The binder covers a patch where an exposed β-strand, the loops around it and a neighbouring helix meet on the target, a HicB family antitoxin from Pseudomonadota. The binder is a nanobody of 125 residues. Every structure and outcome here comes from computer prediction, and no binding has been measured.

Target sequence: MSNTMTYRGYTASLTLDPEDKVIVGRVDDVDDIIMFHAENMVEFEANFHQIVDDYIVACQALGGMPEVPARSKLALP

Starting nanobody: DVQLVESGGGSVQAGGSLRLSCAASGKISDIKSMGWFRQAPGKEREGVAAGTTSGRFPYYADSVKGRFTVSLDNAENTVYLQMNSLKPEDTALYYCAASNAPAIIFFVPQFYDYWGQGTQVTVSS

Predicted structure:
């Protein structure tokens, strides 16, 4: 089973990296390569939320729309 | 702070190889990600290859996949870009970039805090 987390319509999967003793996250189903890492799940969630927020802001500043994963196109609040 | 210096650029015939180096100095223990970008005249800067400093999560632009390889030398604090089977379309100014943030979007320049001055690669047909 894989662990995933969702935020603002984006889903991240996580991978343990025992050599560096970190948790590595990757946002799924977008062409952009969005990655983050943390030493625990509290940091993981915070870093995930932050990079998603930053991604959306960066896309809006360029006059574009952030990439929306296919699974997140359902009409969710 | 962190300083990045690229080297290894030059002129080569199509089908040839070059190896670019990016030497990092300063407070480099905080660097979490590094990447290679390139920009040809009249074109937008584009990501080429990027990864975490662990070396376990490299990503490559589709146009270079299978031809370019990123590697690290932690003893020398240097990141390399091995470029094989070079094409005239690879002609560009190549930049090394680094980020100390715990999160990144690999091929987006605004997420990188530190930049080198660039090294020119010219591939003749």
């Amino acid at each position: 089973m894989s662990n995933t987390m969702t935020y603002r319509g984006y889903t991240a999967s996580l991978t343990l990296d025992p050599e560096d003793k970190v948790i590595v996250g990757r946002v799924d189903d977008v062409d952009d390569i969005i990655m983050f890492h943390a030493e625990n799940m509290v940091e993981f969630e915070a870093n995930f939320h932050q990079i998603v927020d930053d991604y959306i802001v960066a896309c809006q500043a360029l006059g574009g729309m952030p990439e929306v994963p296919a699974r997140s196109k359902l009409a969710l609040p | 702070d962190v300083q990045l210096v690229e080297s290894g650029g030059g002129s080569v015939q199509a089908g040839g190889s070059l190896r670019l180096s990016c030497a990092a100095s300063g407070k480099i223990s905080d660097i979490k990600s590094m990447g290679w970008f390139r920009q040809a005249p009249g074109k937008e800067r584009e990501g080429v290859a990027a990864g975490t400093t662990s070396g376990r999560f490299p990503y490559y632009a589709d146009s270079v996949k299978g031809r370019f390889t990123v590697s690290l030398d932690n003893a020398e604090n240097t990141v390399y870009l091995q470029m094989n089977s070079l094409k005239p379309e690879d002609t560009a100014l190549y930049y090394c970039a680094a980020s100390n943030a715990p999160a990144i979007i690999f091929f987006v320049p605004q997420f990188y805090d530190y930049w080198g001055q660039g090294t020119q690669v010219t591939v003749s047909s």

Numbering runs sequentially along each chain, without an antibody scheme. At the start, the binder's CDR3 loop pairs its backbone with target I33, M35 and H37 and rests side chains on the helix, while CDR2 reaches target D17, E19, D20 and R26. All edits are in the binder. Each design is compared with the working design, the best so far, and its edits are dropped unless it takes over that role.

Design 1. Binder K32 in CDR1 rests on target H37, and I105 in CDR3 sits against target I34, I51 and Y55. How does predicted binding shift, if at all, with K32L and I105V?

Result: It shifts upward, and both edits enter the working design. V105 keeps the same hydrophobic partners with a smaller side chain. L32 only grazes H37, which binder T52 now meets, and binder P102 loses a hydrogen bond to it. Valine may fit more comfortably, but neither edit can be credited alone.

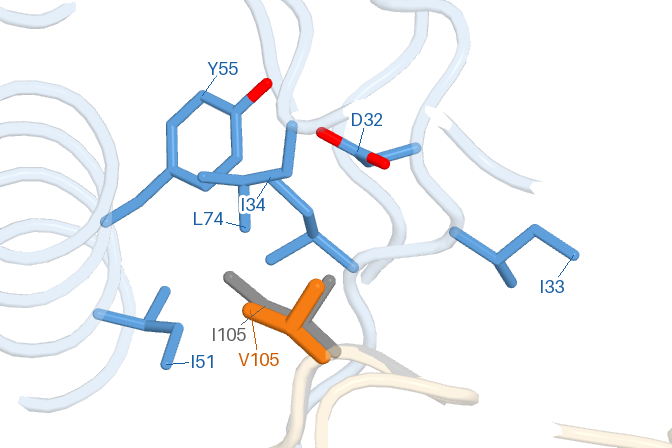
I105V beside target I34, I51 and Y55, with the old side chain gray, the new one orange and target residues blue. Each close-up shows one of several predicted models, with close polar atoms joined by dashes; the text counts only contacts that most of the models share.

Design 2. Binder F111 in CDR3 lies on the target helix at I51, D54 and A58. Does F111I do anything to predicted binding?

Result: Yes, it weakens it greatly, and the model cannot place the binder reliably. Isoleucine is hydrophobic too, but its short, branched shape probably cannot replace a flat ring.

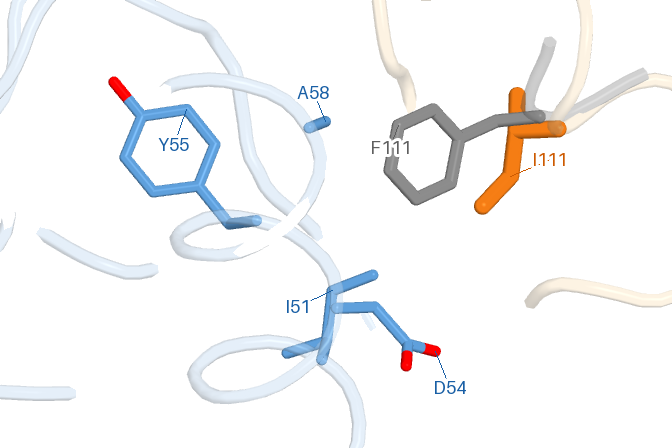
F111I laid onto the earlier pose, near target I51, D54, Y55 and A58.

Design 3. Binder R56 in CDR2 forms salt bridges with target D17, E19 and D20, and I104 in CDR3 pairs its backbone with target M35. True or false: R56G with I104S is predicted to outperform the working design.

Result: False, it is expected to underperform. S104 keeps the backbone bond, but G56 makes no lasting contact. Binder F57 also leaves target V24 and M35, and binder Y59 stops leaning on target R26. A looser CDR2 is a plausible cause, though I104S may contribute.

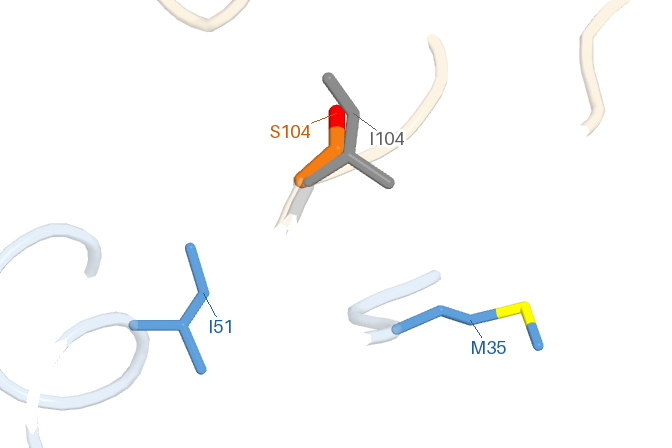
I104S with target M35 and I51.

Design 4. How would predicted binding shift with F111Y, which adds a hydroxyl to the ring lying on target I51, D54 and A58?

Result: It would likely weaken sharply, and no dependable pose emerges. A ring alone is not enough, perhaps because the hydroxyl lacks room or a hydrogen-bond partner.

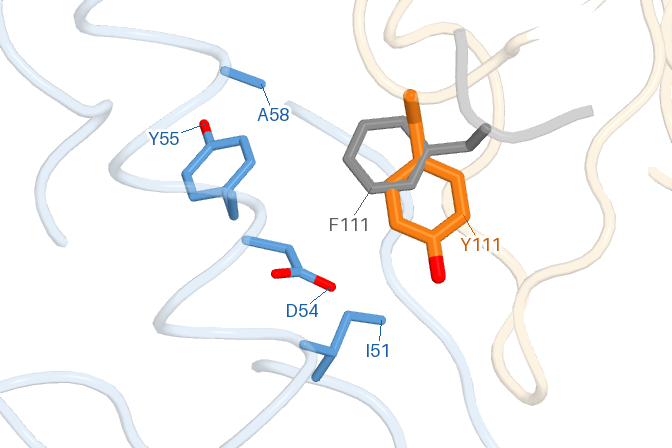
F111Y with target I51, D54, Y55 and A58.

Design 5. In CDR3, binder P102 pairs its backbone with target H37 and touches N47, while F106 pairs with target I33 and covers I33 and M35. Is P102Q with F106I predicted to bind less well than the working design?

Result: Yes, less well. Both backbone bonds survive and I106 keeps its partners, but Q102 loses N47. Proline's rigid ring may help shape the loop, although the two edits cannot be separated.

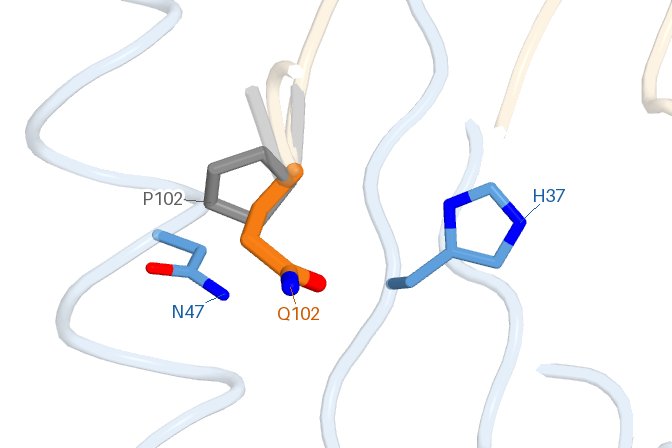
P102Q with target H37 and N47.

Design 6. Binder R56 bridges to target D17, E19 and D20, and Y59, also in CDR2, hydrogen-bonds to target R26 and lies against R26 and I33. Which way, if any, does predicted binding move with R56S and Y59D?

Result: It moves downward. S56 merely brushes D17, and D59 keeps only I33. Aspartate might seem a natural partner for R26, but no salt bridge appears, so the pair seems to give up contacts without replacing them.

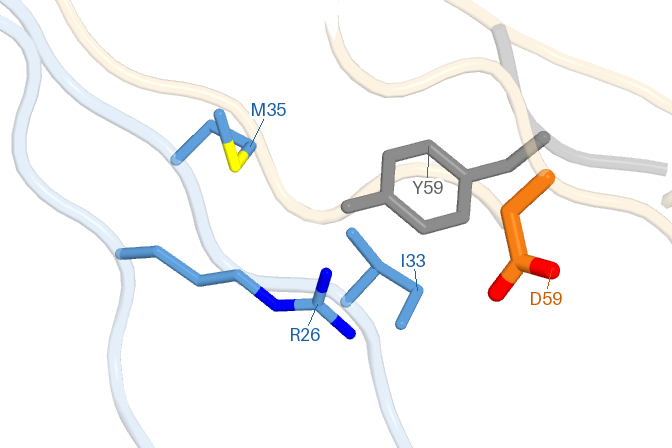
Y59D with target R26, I33 and M35.

Design 7. Binder A103 in CDR3 tucks against target F36 and I51, and F111 covers target I51, D54 and A58. Do A103S and F111L affect predicted binding at all?

Result: Yes, they weaken it severely, leaving the binder's position uncertain. Serine brings a polar group to a hydrophobic spot and leucine removes a ring, so either could be responsible.

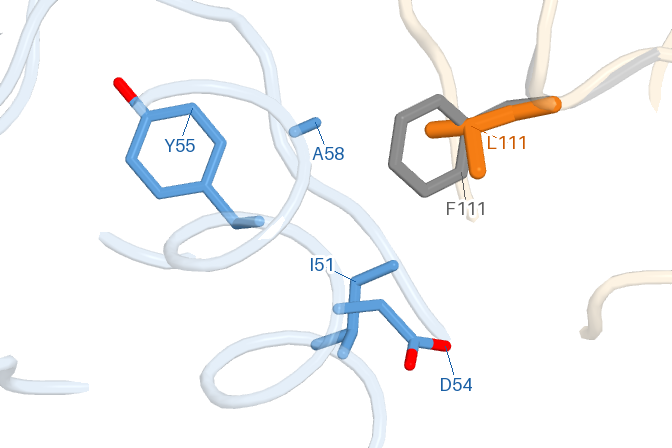
F111L laid onto the earlier pose, near target I51, D54, Y55 and A58.

Design 8. True or false: F111L alone, replacing the ring on target I51, D54 and A58, is predicted to beat the working design.

Result: False, it is expected to fall far behind, again without a trustworthy pose. This edit is enough to account for the previous loss, so A103S remains unjudged. With isoleucine, tyrosine and leucine all faring badly, the site appears to need phenylalanine's flat, nonpolar shape.

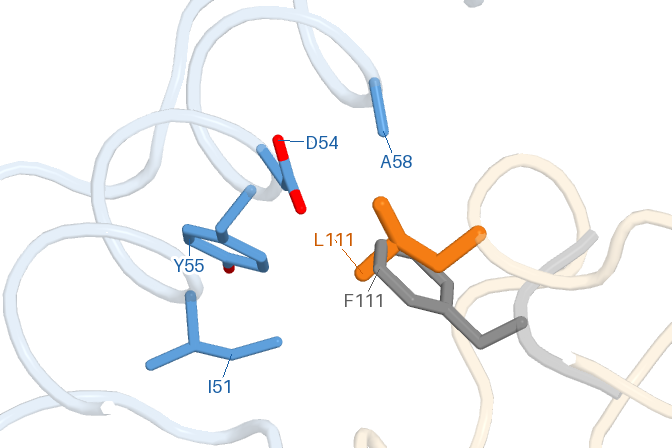
F111L with target I51, D54, Y55 and A58.

Design 9. Binder P102 meets target H37 and N47, while Q110 in CDR3 hardly reaches target A58. How would predicted binding shift if the binder took on P102I and Q110Y?

Result: It would probably weaken a great deal. Y110 settles on A58 and I102 keeps the backbone bond, but the N47 contact goes and binder T52 leaves H37. Losing proline may matter again, though these modest changes do not explain so large a drop.

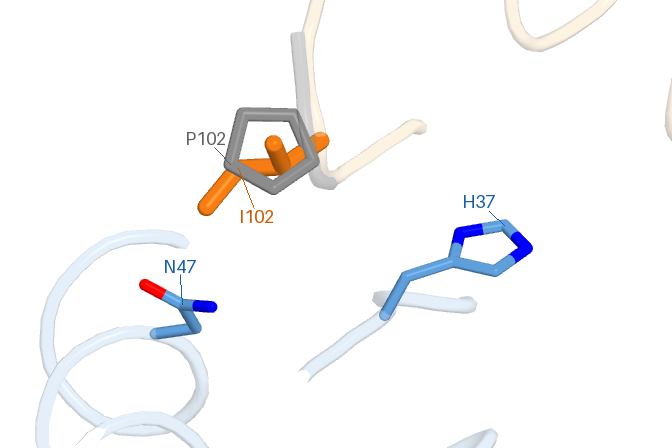
P102I with target H37 and N47.

Design 10. Binder F107 in CDR3 has no consistent target contact in the working design. Is the F107Y variant predicted to bind less well?

Result: Yes, less well. The pose shifts: Y107 lies on target D32 and I33, the binder backbone at 106 to 108 hydrogen-bonds to D32, and binder F57 reaches target H37. Meanwhile binder R56 loses its salt bridges. The new contacts apparently do not repay the rearrangement.

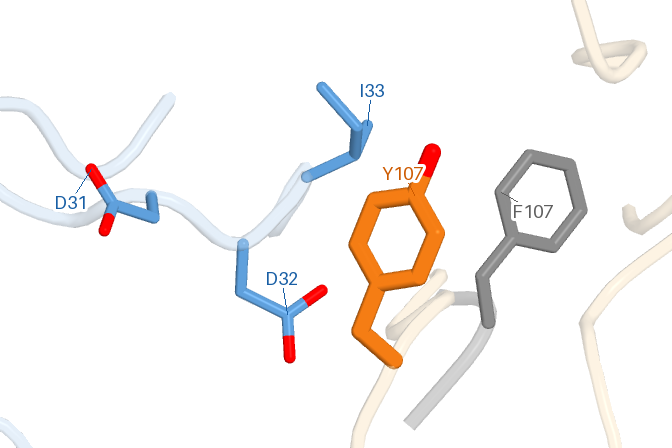
F107Y near target D31, D32 and I33, with the old binder laid onto the new pose.

Design 11. Binder Y59 touches target R26 and I33, and F107 has no regular partner. How does predicted binding change, if at all, with Y59R and F107L?

Result: It drops steeply, and the model finds no convincing pose. Arginine could be repelled by R26, or leucine could alter the shape of CDR3.

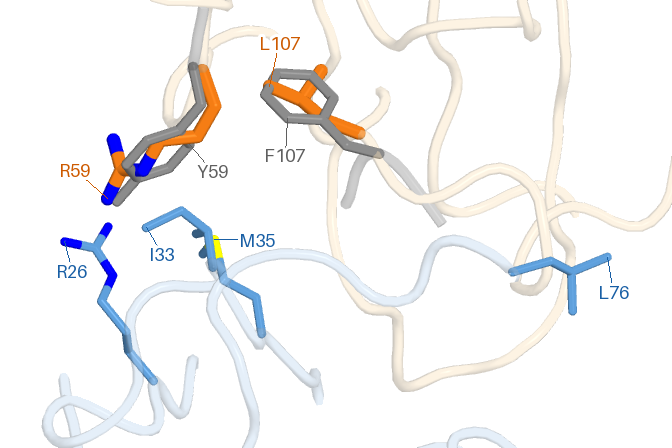
Y59R and F107L with target R26, I33, M35 and L76.

Design 12. Binder P102 contacts target H37 and N47, and V105 sits against target I34, I51 and Y55. Does P102A, together with the reversal V105I, do anything to predicted binding?

Result: Yes, it weakens it. I105 has the same partners and A102 keeps the backbone bond, but N47 is lost and binder F111 slips off target D54 and A58. Either edit may unsettle the way CDR3 lies on the helix.

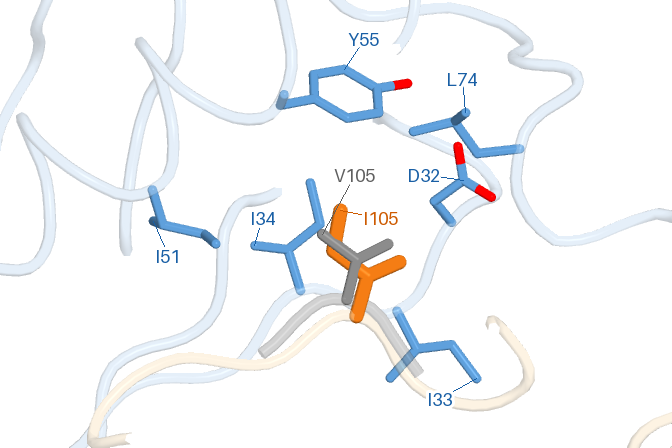
V105I with target I34, I51 and Y55.

Design 13. True or false: F107S, which puts a small polar group in place of a ring with no stable target contact, is predicted to outperform the working design.

Result: False, it is expected to do far worse, with no reliable pose. Target contacts do not explain this. The phenylalanine may support the loop's own conformation, which would also fit the changed pose with tyrosine.

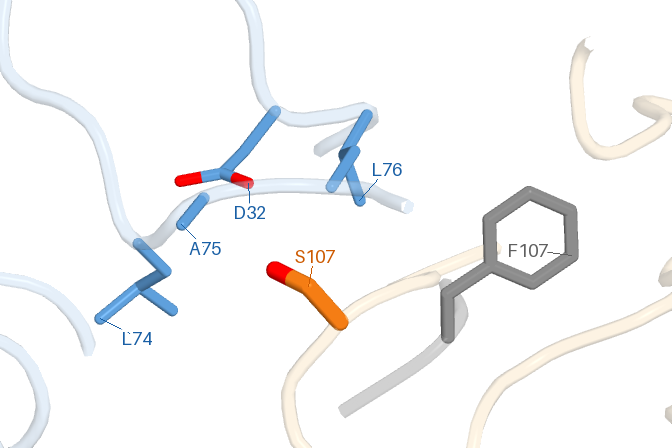
F107S laid onto the earlier pose, near target D32, L74, A75 and L76.

Design 14. Binder S54 in CDR2 just skims target D17 and D20. How would predicted binding shift with S54Y?

Result: It would probably strengthen, and S54Y joins the working design. Y54 spreads over target V24, M35, F36 and H37 and hydrogen-bonds to the M35 backbone. Binder L32 and P102 gain contacts with H37 as T52 leaves it, and binder R56 keeps only its bridge to target E19. Covering the strand with a ring anchored by a hydrogen bond seems to outweigh the lost salt bridges.

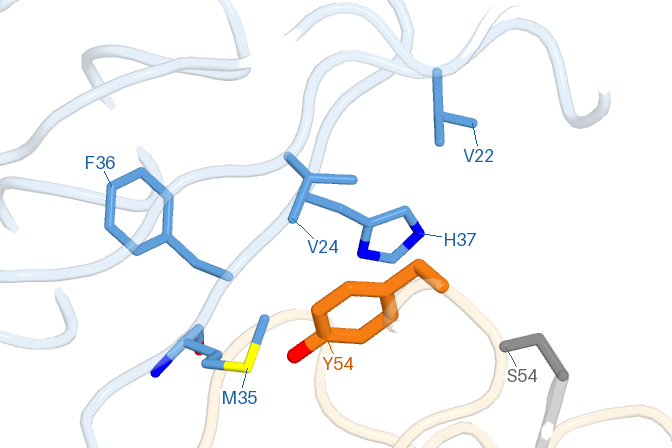
S54Y near target V24, M35, F36 and H37, with the old binder laid onto the new pose.

Design 15. Binder L32 now rests on target H37, and R56 bridges to target E19. Is L32K with R56V predicted to bind less well than the working design?

Result: No, it is predicted to bind better, and both edits carry forward. The restored K32 still meets H37, while V56 has no persistent contact. Binder F107 gains target A75, as binder Y59 stops leaning on target R26 and Q110 leaves target A58. With Y54 in place the arginine may matter less, but the contacts do not reveal which edit helps.

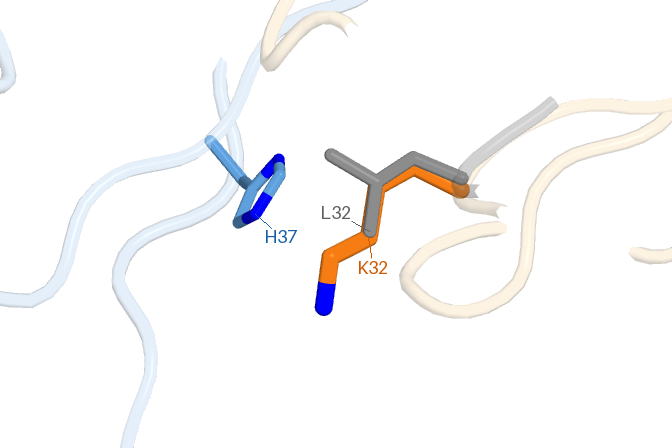
L32K with target H37.

Design 16. Binder T52 in CDR2 lightly touches target M35, and V105 nestles among target D32, I34, I51 and Y55. In which direction, if any, do T52F and V105W shift predicted binding?

Result: Downward, by a wide margin. F52 covers target M35, F36 and H37, while binder Y54 loses V24 and M35, hydrogen bond included. W105 hydrogen-bonds to D32 and reaches target C59 but leaves I51. The rings at 52 and 54 probably compete for one surface, and tryptophan may be too large for its site.

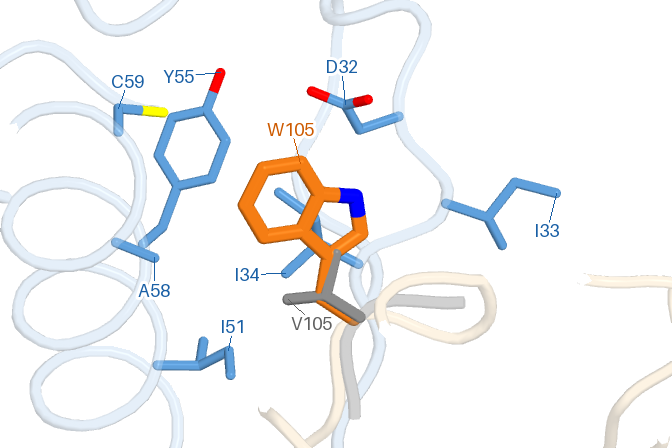
V105W with target D32, I34, I51, Y55 and C59.

Design 17. Binder Y54 covers target V24, M35, F36 and H37, and F107 touches target A75. Do Y54L and F107M have any effect on predicted binding?

Result: Yes, they weaken it greatly, and the pose shifts. L54 retains only H37, and M107 moves to target D31 and D32. Binder T52 and V56 gain contacts, but K32 leaves H37 and P102 leaves target N47. Both rings matter in earlier designs, so each loss may contribute.

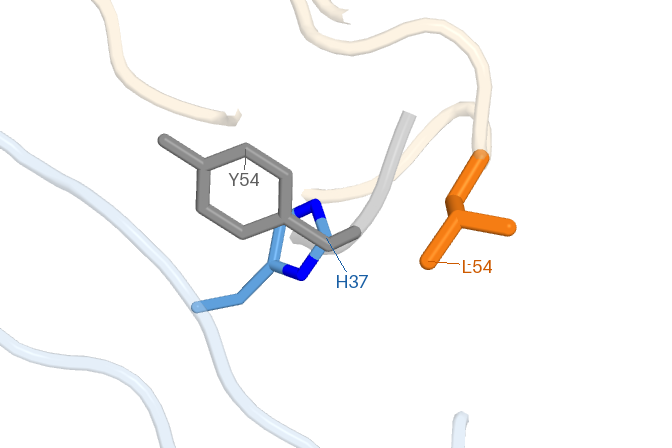
Y54L near target H37, with the old binder laid onto the new pose.

Design 18. Binder F106 pairs with target I33 and covers I33 and M35, while V108 in CDR3 rests on target L74 and A75. True or false: F106L with V108R is predicted to outperform the working design.

Result: False, the two are expected to roughly tie, so the working design stays. L106 holds I33 but loses M35. R108 trades its hydrophobic partners for a salt bridge with target D32, and binder F107 leaves A75. Gains and losses may simply cancel.

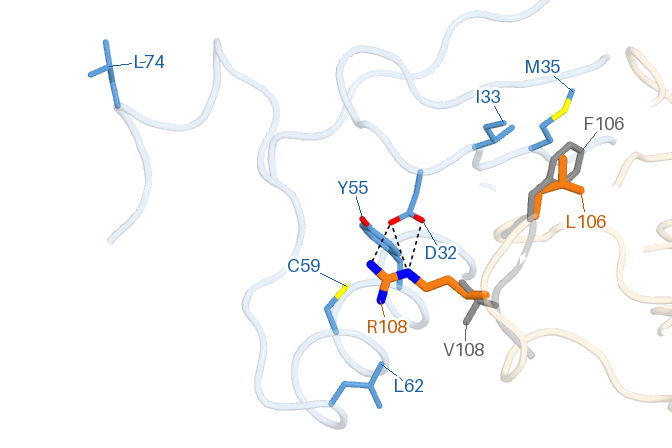
V108R and F106L with target D32, I33, M35 and L74.

Design 19. Binder T52 grazes target M35, and P102 hydrogen-bonds to target H37 and touches N47. How would predicted binding shift with T52W and P102F?

Result: It would likely weaken sharply. W52 takes up target M35, F36 and H37, and F102 leans on H37 but loses N47. Binder K32 leaves H37, while Y54 loses target V24 and its hydrogen bond to M35 and touches target D20 instead. Crowding on the strand is again a likely cause, possibly worsened by losing proline.

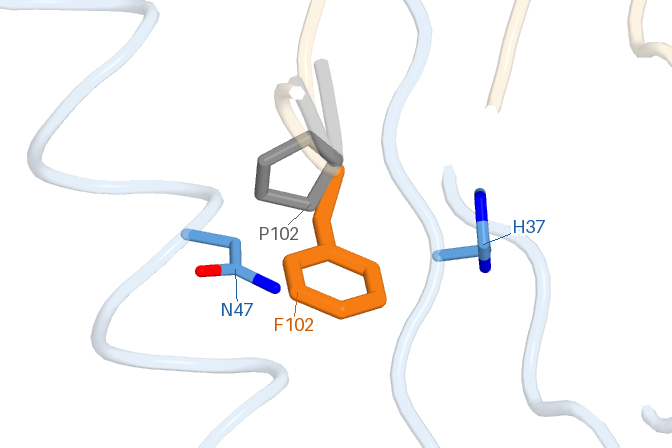
P102F with target H37 and N47.

The best overall is design 15, which differs from the start by S54Y, R56V and I105V. Its modelled interface is confident, and it is predicted to bind far better than the starting nanobody.

Final sequence: DVQLVESGGGSVQAGGSLRLSCAASGKISDIKSMGWFRQAPGKEREGVAAGTTYGVFPYYADSVKGRFTVSLDNAENTVYLQMNSLKPEDTALYYCAASNAPAIVFFVPQFYDYWGQGTQVTVSS

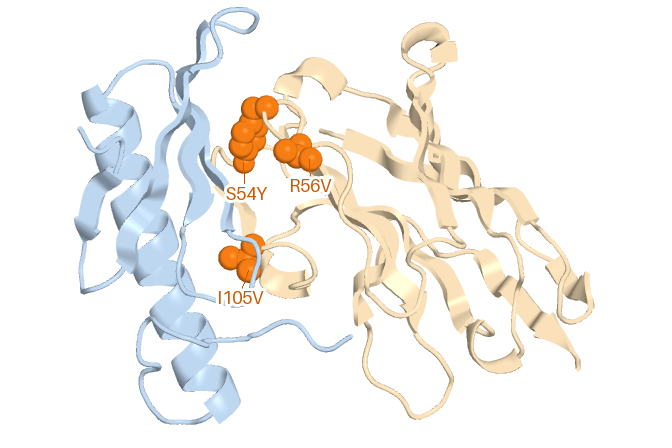
The final complex, with the target pale blue, the binder pale orange and side chains that differ from the start as orange spheres.

The predictions favor a binder whose CDR3 backbone, at 102, 104 and 106, pairs with target H37, M35 and I33, with hydrophobic side chains covering the nearby helix. Phenylalanine at binder 111, on target I51, D54 and A58, is the clearest requirement. Tyrosine at binder 54 gives the only gain traced to a single edit, covering the strand and bonding to its backbone. Phenylalanine is also preferred at binder 107, despite its limited target contact.

Evidence from paired edits is less certain, but it favors binder proline at 102, valine at 105 and tyrosine at 59, with the small A103 left against target F36 and I51. Binder 106 and 108 show some tolerance, and the salt bridges from 56 appear dispensable once Y54 is present. The predictions argue against replacing the rings at 107 and 111, even with close relatives, and against bulky aromatics at 52, which appear to gain contacts by displacing Y54.